Mutating an antibody Fv against a bacterial acylphosphatase

Our target is a bacterial acylphosphatase: MADREAHVIVSGRVQGVWFRASTKEAADRVGARGWVRNLPDGRVEALIQGSEEQVRAVIDFMKVGPPGARVEDIQVVWKEPDQVYDSFSITYA

Our starting binder is an antibody Fv: VH: QVQLQQPGAELVMPGASVKLSCKASGYTFTLYTMHWVKQRPGEGLEWIGEIRPSNGKTNDNQKFKGKATLTVDKSSSTAYMQLSSLTSEDSAVYYCARIDLILTGGVGTDYWGQGTSVTVSS VL: DIQMTQSPSSLSASLGGKVTITCKASQDVRFLLAWYQHKPGKGPRLLIHYIIRLAPGIPSRFSGSGSGRDYSFSISNLEPVDIATYYCLQLGKTGTFGAGTKLELK

Backbone model:
Amino acid sequence: MADREAHVIVSGRVQGVWFRASTKEAADRVGARGWVRNLPDGRVEALIQGSEEQVRAVIDFMKVGPPGARVEDIQVVWKEPDQVYDSFSITYA
Amino acid sequence: QVQLQQPGAELVMPGASVKLSCKASGYTFTLYTMHWVKQRPGEGLEWIGEIRPSNGKTNDNQKFKGKATLTVDKSSSTAYMQLSSLTSEDSAVYYCARIDLILTGGVGTDYWGQGTSVTVSS
Amino acid sequence: DIQMTQSPSSLSASLGGKVTITCKASQDVRFLLAWYQHKPGKGPRLLIHYIIRLAPGIPSRFSGSGSGRDYSFSISNLEPVDIATYYCLQLGKTGTFGAGTKLELK
């Protein structure tokens, strides 16, 4: 089911620009699971599960973001899943 | 290089069914949804539906409920659309397409088959 | 399903001019809104996706705008190669093409 997991944080102009909605759409289209949320400090955080290729596709989207976004930095940490998600959700911090 | 191969033409009898194929190559078939689009002569494009090959889940245009059934064969990287109970209104070109409006690093790309021309004889 | 009302159904314009095509959705489409060009004998060609973002190789004389339910697509500095039929596409849970706009040059 989930082979790989990545924890991703993006910085820049990433809130208020449909970033979370766009990330969910990207994840749903490739079949990745997990969640995305806004952080109180203005960043966007995601946890992405799937095959390495599925996870990388969502990460590659997040490096650019939707047209209104300006991604200044992206941090990616690969780790072993400790729980399995069956969908990709927008959540809240 | 991404390719979507479709047969060029199908001639079918009214009331019959036909199963149209779309063989994908040059990419991981299960990673992207496959779309089907109809165009009758002299008319516009009409979205039929999409299928996610990884799990077979579809989203379908209600207009085509009962008419079009989407499936995939992951082992051959082939998407299928079966059209049932054919009438002259089903005579059209049918495209398969990999439409990516959001993925691929934020660069929109799409790939289209050449289309299959279905003719329902009278 | 979402309805897409595309206007006008046809246009006639001069070389070097500018045209604008609109699509109105029956409900909020948000961001999965694209514009396609379709010429006879060829497959459809993506011009703009994400409302405003040009596809690879598409010149900047093509542009898109809009939000909510109301979307516009423009071609400036019209060239003979722009003779085609143009479609909006919304692609959320289900997809819907507009009815198309046939562009001719005077």
């Amino acid at each position: 089911m989930a082979d790989r997991e990545a924890h991703v944080i993006v910085s820049g102009r990433v809130q208020g620009v449909w970033f979370r909605a766009s990330t969910k759409e990207a994840a749903d289209r490739v079949g990745a699971r997990g969640w995305v949320r806004n952080l109180p400090d203005g960043r966007v955080e995601a946890l992405i599960q799937g095959s390495e290729e599925q996870v990388r596709a969502v990460i590659d989207f997040m490096k650019v973001g939707p047209p209104g976004a300006r991604v200044e930095d992206i941090q990616v940490v690969w780790k072993e899943p400790d729980q399995v998600y069956d969908s990709f959700s927008i959540t809240y911090a | 290089q991404v390719q979507l191969q479709q047969p060029g033409a199908e001639l079918v009898m009214p009331g019959a069914s036909v199963k149209l194929s779309c063989k994908a190559s040059g990419y991981t078939f299960t990673l992207y949804t496959m779309h089907w689009v109809k165009q009758r002569p002299g008319e516009g494009l009409e979205w039929i539906g999409e299928i996610r090959p990884s799990n077979g889940k579809t989203n379908d245009n209600q207009k085509f409920k009962g008419k079009a059934t989407l499936t995939v064969d992951k082992s051959s990287s082939t998407a299928y659309m079966q059209l049932s109970s054919l009438t002259s209104e089903d005579s059209a070109v049918y495209y398969c397409a990999r439409i990516d409006l959001i993925l691929t690093g934020g660069v929109g790309t799409d790939y289209w088959g050449q289309g299959t021309s279905v003719t329902v004889s009278s | 399903d979402i309805q897409m009302t595309q206007s006008p159904s046809s246009l006639s314009a001069s070389l070097g001019g500018k045209v604008t095509i609109t699509c109105k959705a029956s409900q909020d489409v948000r961001f999965l809104l694209a514009w396609y060009q379709h010429k006879p004998g060829k497959g459809p060609r993506l011009l703009i996706h994400y409302i405003i973002r040009l596809a690879p190789g598409i010149p900047s004389r093509f542009s898109g705008s809009g939000s909510g339910r109301d979307y516009s697509f423009s071609i400036s500095n019209l060239e003979p190669v722009d003779i085609a039929t143009y479609y909006c596409l919304q692609l959320g849970k289900t997809g819907t093409f507009g009815a198309g706009t046939k562009l001719e040059l005077k």

The site spans helical stretches of the target around Arg29 and Phe61, and a loop running from Gly65 to Pro67. Numbering is sequential along each chain. Residues marked VH or VL are the binder's, and all others are the target's. Every structure and binding effect here is computed, and none is measured. We compare each candidate with the parent sequence, the best design so far.

We begin with VH p.Leu31Ile, VL p.Leu32Phe and VL p.Tyr50Arg. VH Leu31 rests against Val30, Glu53 and Gln54, and VL Leu32 against Glu25. VL Tyr50 hydrogen-bonds to Ser22 and covers Phe61, Pro66 and Pro67. This variant is predicted to lose a great deal of affinity. No reliable pose emerges, though losing the well-connected tyrosine is a plausible cause.

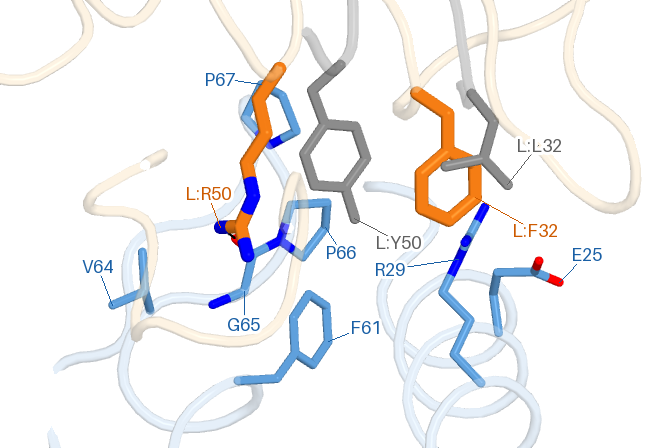
VL p.Tyr50Arg and VL p.Leu32Phe near Glu25, Phe61 and Pro67, with old side chains gray, new ones orange and target residues blue. Only one of the repeated predictions is pictured each time, with dashes for its possible hydrogen bonds; the text follows the consensus of the predictions, so the two can differ.

Next is VL p.Ile51Thr, at a CDR-L2 position with no stable target contact. With this mutation, the binder is expected to bind more strongly, and it becomes the parent sequence. The threonine only grazes Pro67, VL Phe31 shifts from Trp18 toward Pro67, and VH Glu50 loses its salt bridge to Arg29. These contacts do not readily explain the gain.

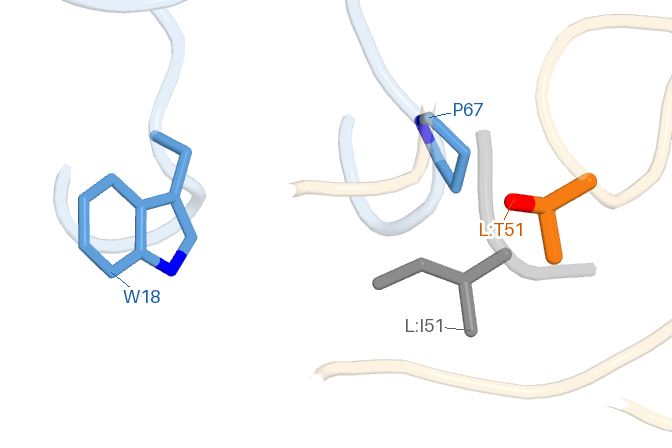
VL p.Ile51Thr, with Trp18 and Pro67.

Now take VH p.Thr33Tyr, where the threonine hardly reaches Arg29. It would seem that this leaves predicted affinity higher, so we carry it forward. The tyrosine lies against Arg29, and the VH Glu50 salt bridge returns. An aromatic ring may help hold the arginine beside its acidic partner.

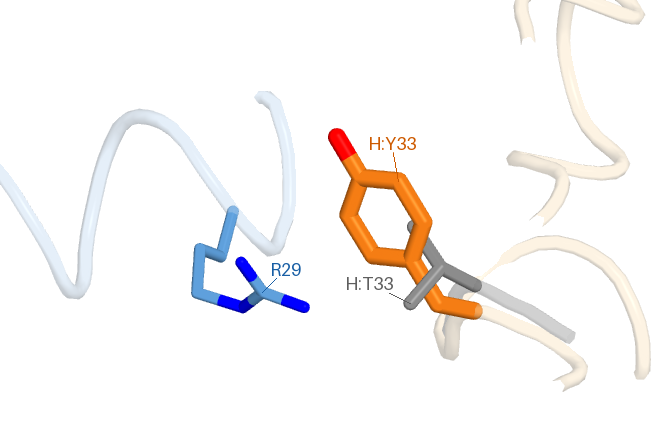
VH p.Thr33Tyr, with Arg29.

The next candidate combines VH p.Thr28Asp, VH p.Leu103Tyr and VL p.Leu32Phe. VH Thr28 hydrogen-bonds to Glu53, VH Leu103 sits against Ala26 and Val30, and VL Leu32 brushes Glu25. The variant loses much of its predicted affinity, and its placement is uncertain. Aspartate could repel Glu53, or either ring could crowd the interface.

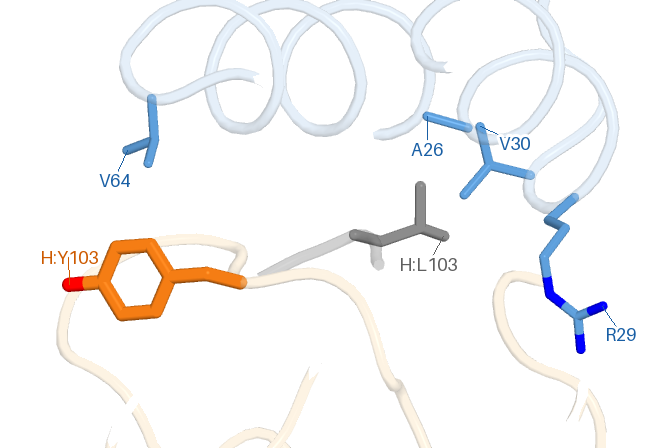
VH p.Leu103Tyr laid onto the earlier pose, with Ala26, Arg29 and Val30.

Consider VH p.Arg52Thr, VL p.Leu32Phe and VL p.Ile52Leu. VH Arg52 leans on Arg29 and hydrogen-bonds to the backbone there and at Asp28. VL Leu32 skims Glu25, and VL Ile52 contacts Pro67. So mutated, the binder is expected to bind far less strongly, with no dependable pose. Threonine is probably too short to make those backbone bonds. Notice also that VL Phe32 has now appeared in three heavy losses, though never alone.

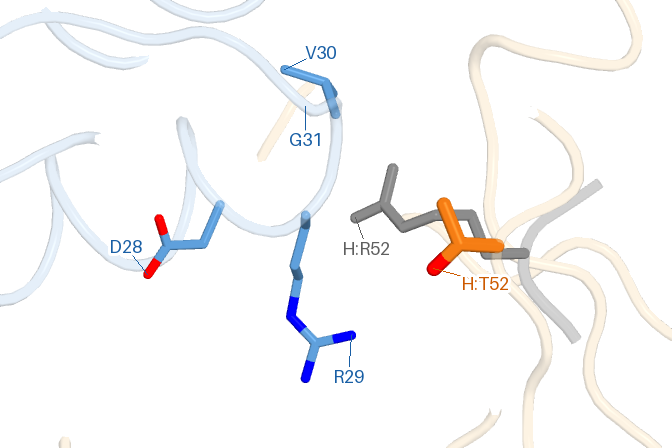
VH p.Arg52Thr, with Asp28, Arg29 and Val30.

We turn to VL p.Phe31Met, VL p.Ile52Trp and VL p.Arg53Val. VL Phe31 and VL Ile52 both meet Pro67, while VL Arg53 lies along Val64 and hydrogen-bonds to the Gly65 backbone. These mutations appear to leave computed affinity much lower. Without a trustworthy pose, we can only suspect that together they spoil the fit around the proline loop.

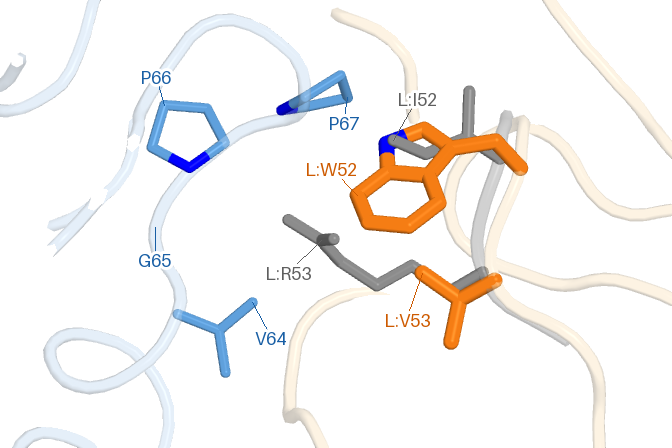
VL p.Arg53Val and VL p.Ile52Trp laid onto the earlier pose, with Val64, Gly65 and Pro67.

Then come VH p.Ile102Phe, VH p.Gly105Trp and VL p.Tyr50Thr. VH Ile102 touches Ala26 and Phe61, VH Gly105 just reaches Asp60 and Val64, and VL Tyr50 spans Ser22, Phe61 and the prolines. This variant suffers a large predicted loss of affinity. The phenylalanine trades Phe61 for Glu25 and Arg29, the tryptophan spreads from Phe61 to Pro67, and the threonine only grazes Pro67. The added bulk may fit poorly, or fail to replace the tyrosine's hydrogen bond and packing.

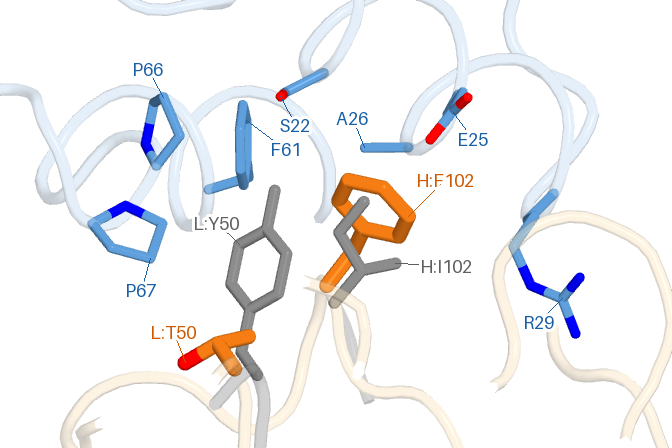
VH p.Ile102Phe and VL p.Tyr50Thr, with Ser22, Ala26, Phe61 and Pro67.

What about VL p.Ile52Val with VL p.Arg53Trp? The isoleucine contacts Pro67, and the arginine Val64 and the Gly65 backbone. With these mutations, the binder is predicted to bind about as strongly, and the parent sequence stays. Valine still reaches Pro67, and tryptophan covers Phe61 and Val64, perhaps offsetting the lost hydrogen bond.

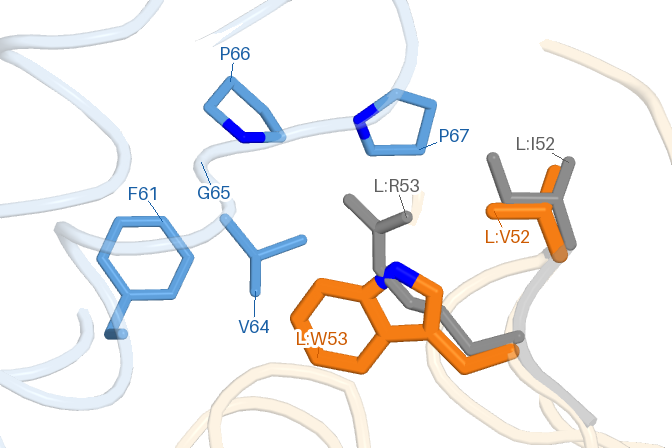
VL p.Arg53Trp and VL p.Ile52Val, with Phe61, Val64 and Pro67.

In CDR-H3, VH p.Thr104Pro replaces a residue with no lasting target contact. This would seem to leave predicted affinity about where it was, so it is not adopted. Proline meets Asp60 and Phe61, but VH Leu103 moves from Ala26 and Val30 to Ala57, possibly an even trade.

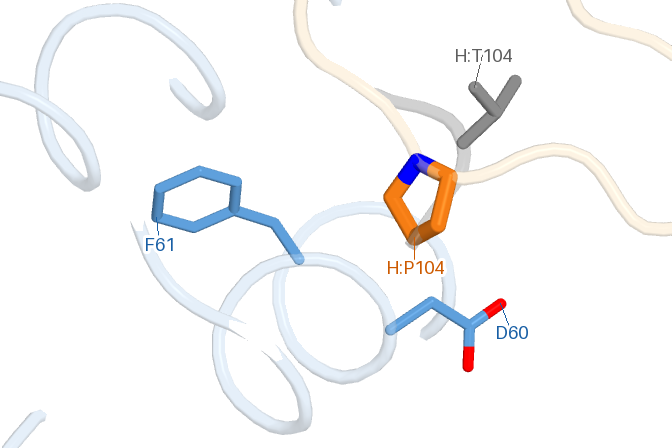
VH p.Thr104Pro, with Asp60 and Phe61.

Nearby, VH p.Val107Trp also replaces a residue without a steady contact. This variant roughly keeps its predicted affinity, and the parent sequence is unchanged. The ring settles only against Ala57, presumably too little to matter.

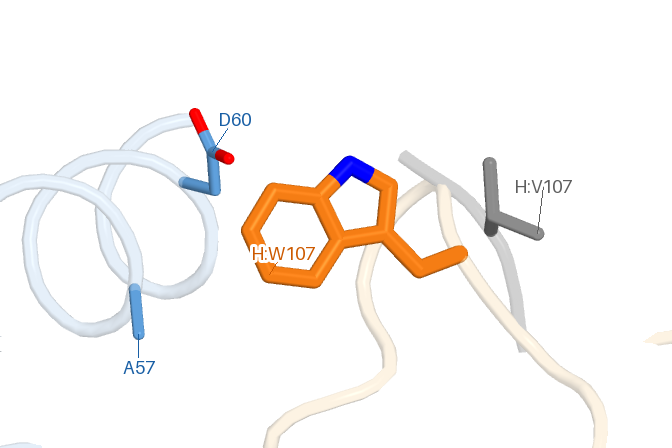
VH p.Val107Trp, with Ala57 and Asp60.

Now we have VH p.Thr104Pro and VH p.Val107Trp together, again replacing residues that do not engage the target. With both, the binder is expected to bind more strongly, giving us a new parent sequence. Proline contacts Asp60, Phe61 and Val64, and VH Leu103 again moves to Ala57. Tryptophan now lies along Glu53, Arg56, Ala57 and Asp60, hydrogen-bonding to Asp60. Neither mutation helped alone, so proline, which restricts the backbone, probably shapes the loop to seat the ring.

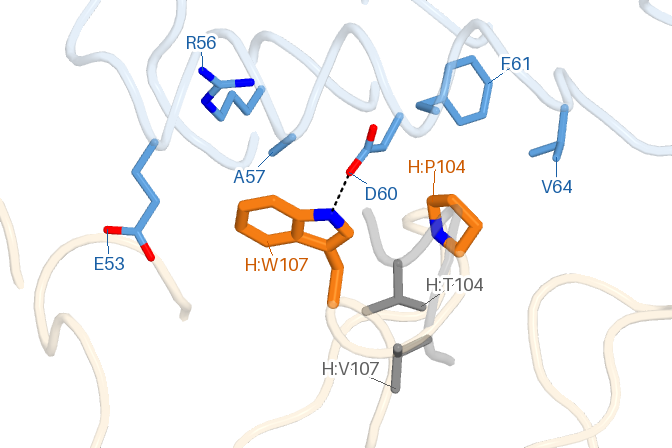
VH p.Val107Trp and VH p.Thr104Pro, with Glu53, Arg56, Asp60 and Phe61, and the old binder laid onto the new pose.

Another candidate carries VH p.Leu31Ile, VH p.Tyr32Phe and VH p.Gly106Glu. Only the leucine has steady contacts, with Val30, Glu53 and Gln54. The set appears to leave computed affinity higher, and all three are carried forward. Isoleucine keeps Glu53 and Gln54 but releases Val30, and the other two still make no stable contact. The contacts do not explain the gain, and no single mutation can take the credit.

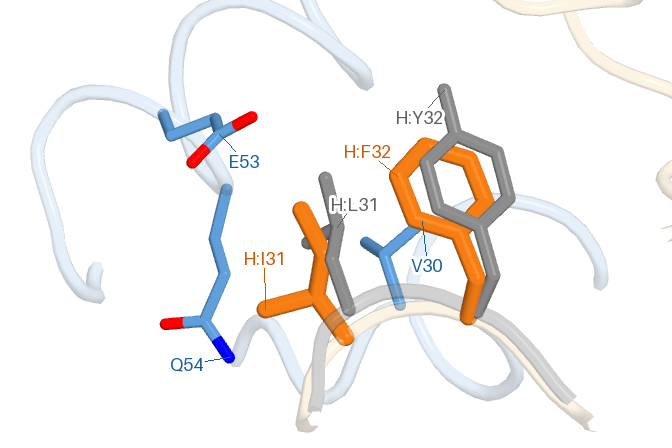
VH p.Leu31Ile and VH p.Tyr32Phe, with Val30, Glu53 and Gln54.

In VL p.Phe31Trp, the outgoing ring rests on Pro67. The variant's predicted affinity is essentially unchanged, and we keep the phenylalanine. Tryptophan reaches Trp18 and Pro66 as well, which suggests that this position has room for a larger ring but little need of one.

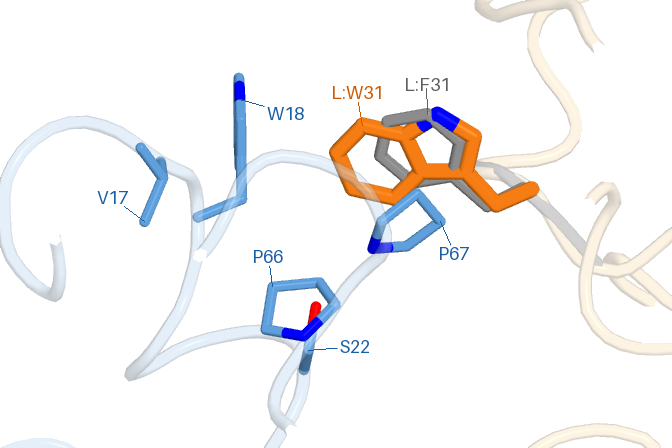
VL p.Phe31Trp, with Trp18, Pro66 and Pro67.

Take VH p.Ile31Lys, where the isoleucine sits against Glu53 and Gln54. Mutated this way, the binder is predicted to bind far less strongly. Lysine forms a salt bridge with Glu53 but loses Gln54. An exposed ion pair competes with water and may not repay the lost nonpolar packing, although the size of the drop is hard to explain.

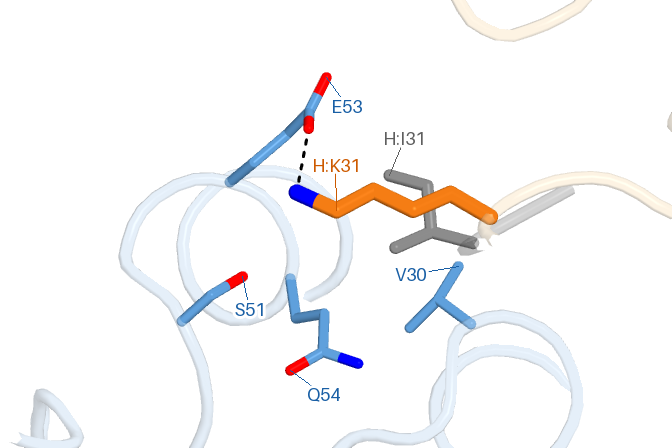
VH p.Ile31Lys, with Val30, Glu53 and Gln54.

Next we pair VH p.Ile31Leu with VH p.Tyr33Ser. The isoleucine touches Glu53 and Gln54, and the tyrosine Arg29. It would seem that predicted affinity stays about level, so the parent sequence stands. Leucine regains Val30, serine has no steady contact, and the VH Glu50 salt bridge disappears. Arg29 instead meets VH Ile102 and hydrogen-bonds to the VL Leu91 backbone, which may compensate for the missing ring.

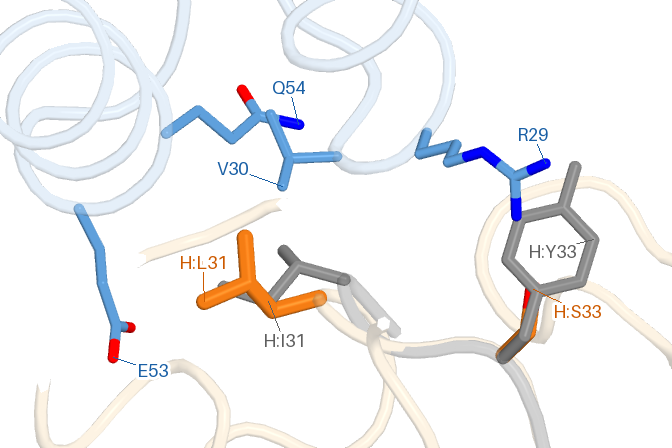
VH p.Ile31Leu and VH p.Tyr33Ser, with Arg29, Val30, Glu53 and Gln54.

Consider VH p.Glu50Asp with VL p.Arg53Asp. The glutamate pairs with Arg29, and the arginine engages Val64 and the Gly65 backbone. This variant is predicted to lose affinity and is set aside. Neither aspartate keeps a stable contact, probably because both are too short, and VL Arg30 loses a salt bridge to Glu25. Arg29 again finds VH Ile102 and VL Leu91, but apparently that is not enough here.

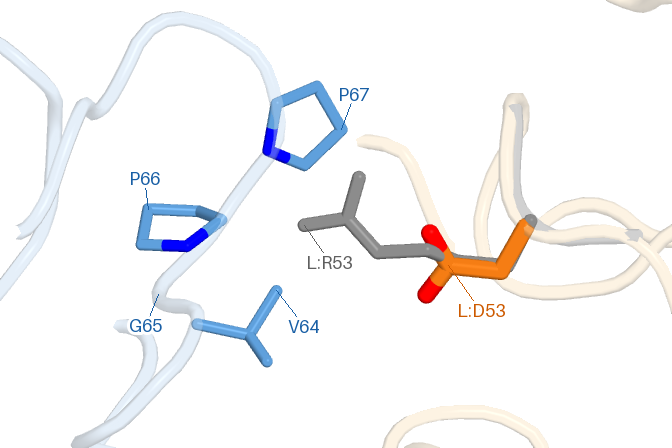
VL p.Arg53Asp, with Val64, Gly65 and Pro67.

That leaves the parent sequence as the best design overall: VH: QVQLQQPGAELVMPGASVKLSCKASGYTFTIFYMHWVKQRPGEGLEWIGEIRPSNGKTNDNQKFKGKATLTVDKSSSTAYMQLSSLTSEDSAVYYCARIDLILPGEWGTDYWGQGTSVTVSS VL: DIQMTQSPSSLSASLGGKVTITCKASQDVRFLLAWYQHKPGKGPRLLIHYTIRLAPGIPSRFSGSGSGRDYSFSISNLEPVDIATYYCLQLGKTGTFGAGTKLELK

It carries VL p.Ile51Thr and, in VH, p.Leu31Ile, p.Tyr32Phe, p.Thr33Tyr, p.Thr104Pro, p.Gly106Glu and p.Val107Trp. It is predicted to bind far better than the starting design, with a confidently modelled interface.

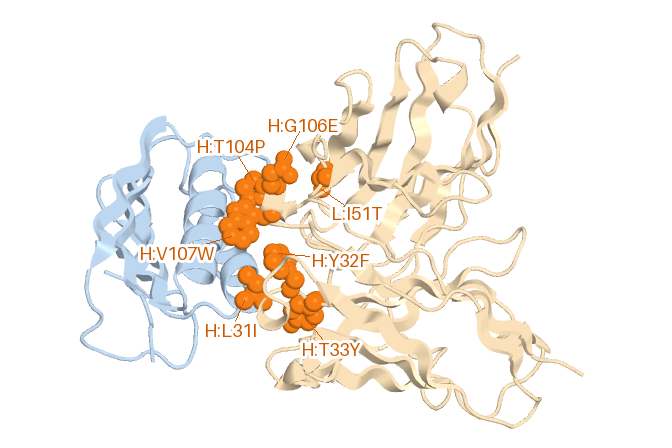
The whole final complex, target pale blue and binder pale orange, with side chains that differ from the start as orange spheres.

So what does this target want? Along the helix from Glu53 to Val64, the predictions favor VH Pro104 and VH Trp107 as a pair, an aliphatic residue at VH 31, and a hydrogen-bond donor at VH 28 facing Glu53. Around Arg29, they favor the long acid VH Glu50, VH Arg52 bonding to the Asp28 backbone, and VH Tyr33, although that ring can be replaced in some settings. Glu25 pairs with VL Arg30, while VH Ile102 and VH Leu103 supply nonpolar packing against the helices.

At the proline loop, they favor VL Tyr50, which also bonds to Ser22, an aromatic at VL 31, a branched aliphatic at VL 52, threonine over isoleucine at VL 51, and a side chain at VL 53 long enough to cover Val64.

The clearest predicted thing to avoid is lysine at VH 31. Replacing VL Tyr50 or VH Arg52, placing phenylalanine at VL 32, and putting aspartate at VH 50 and VL 53 also look risky, though each was tried only alongside other mutations.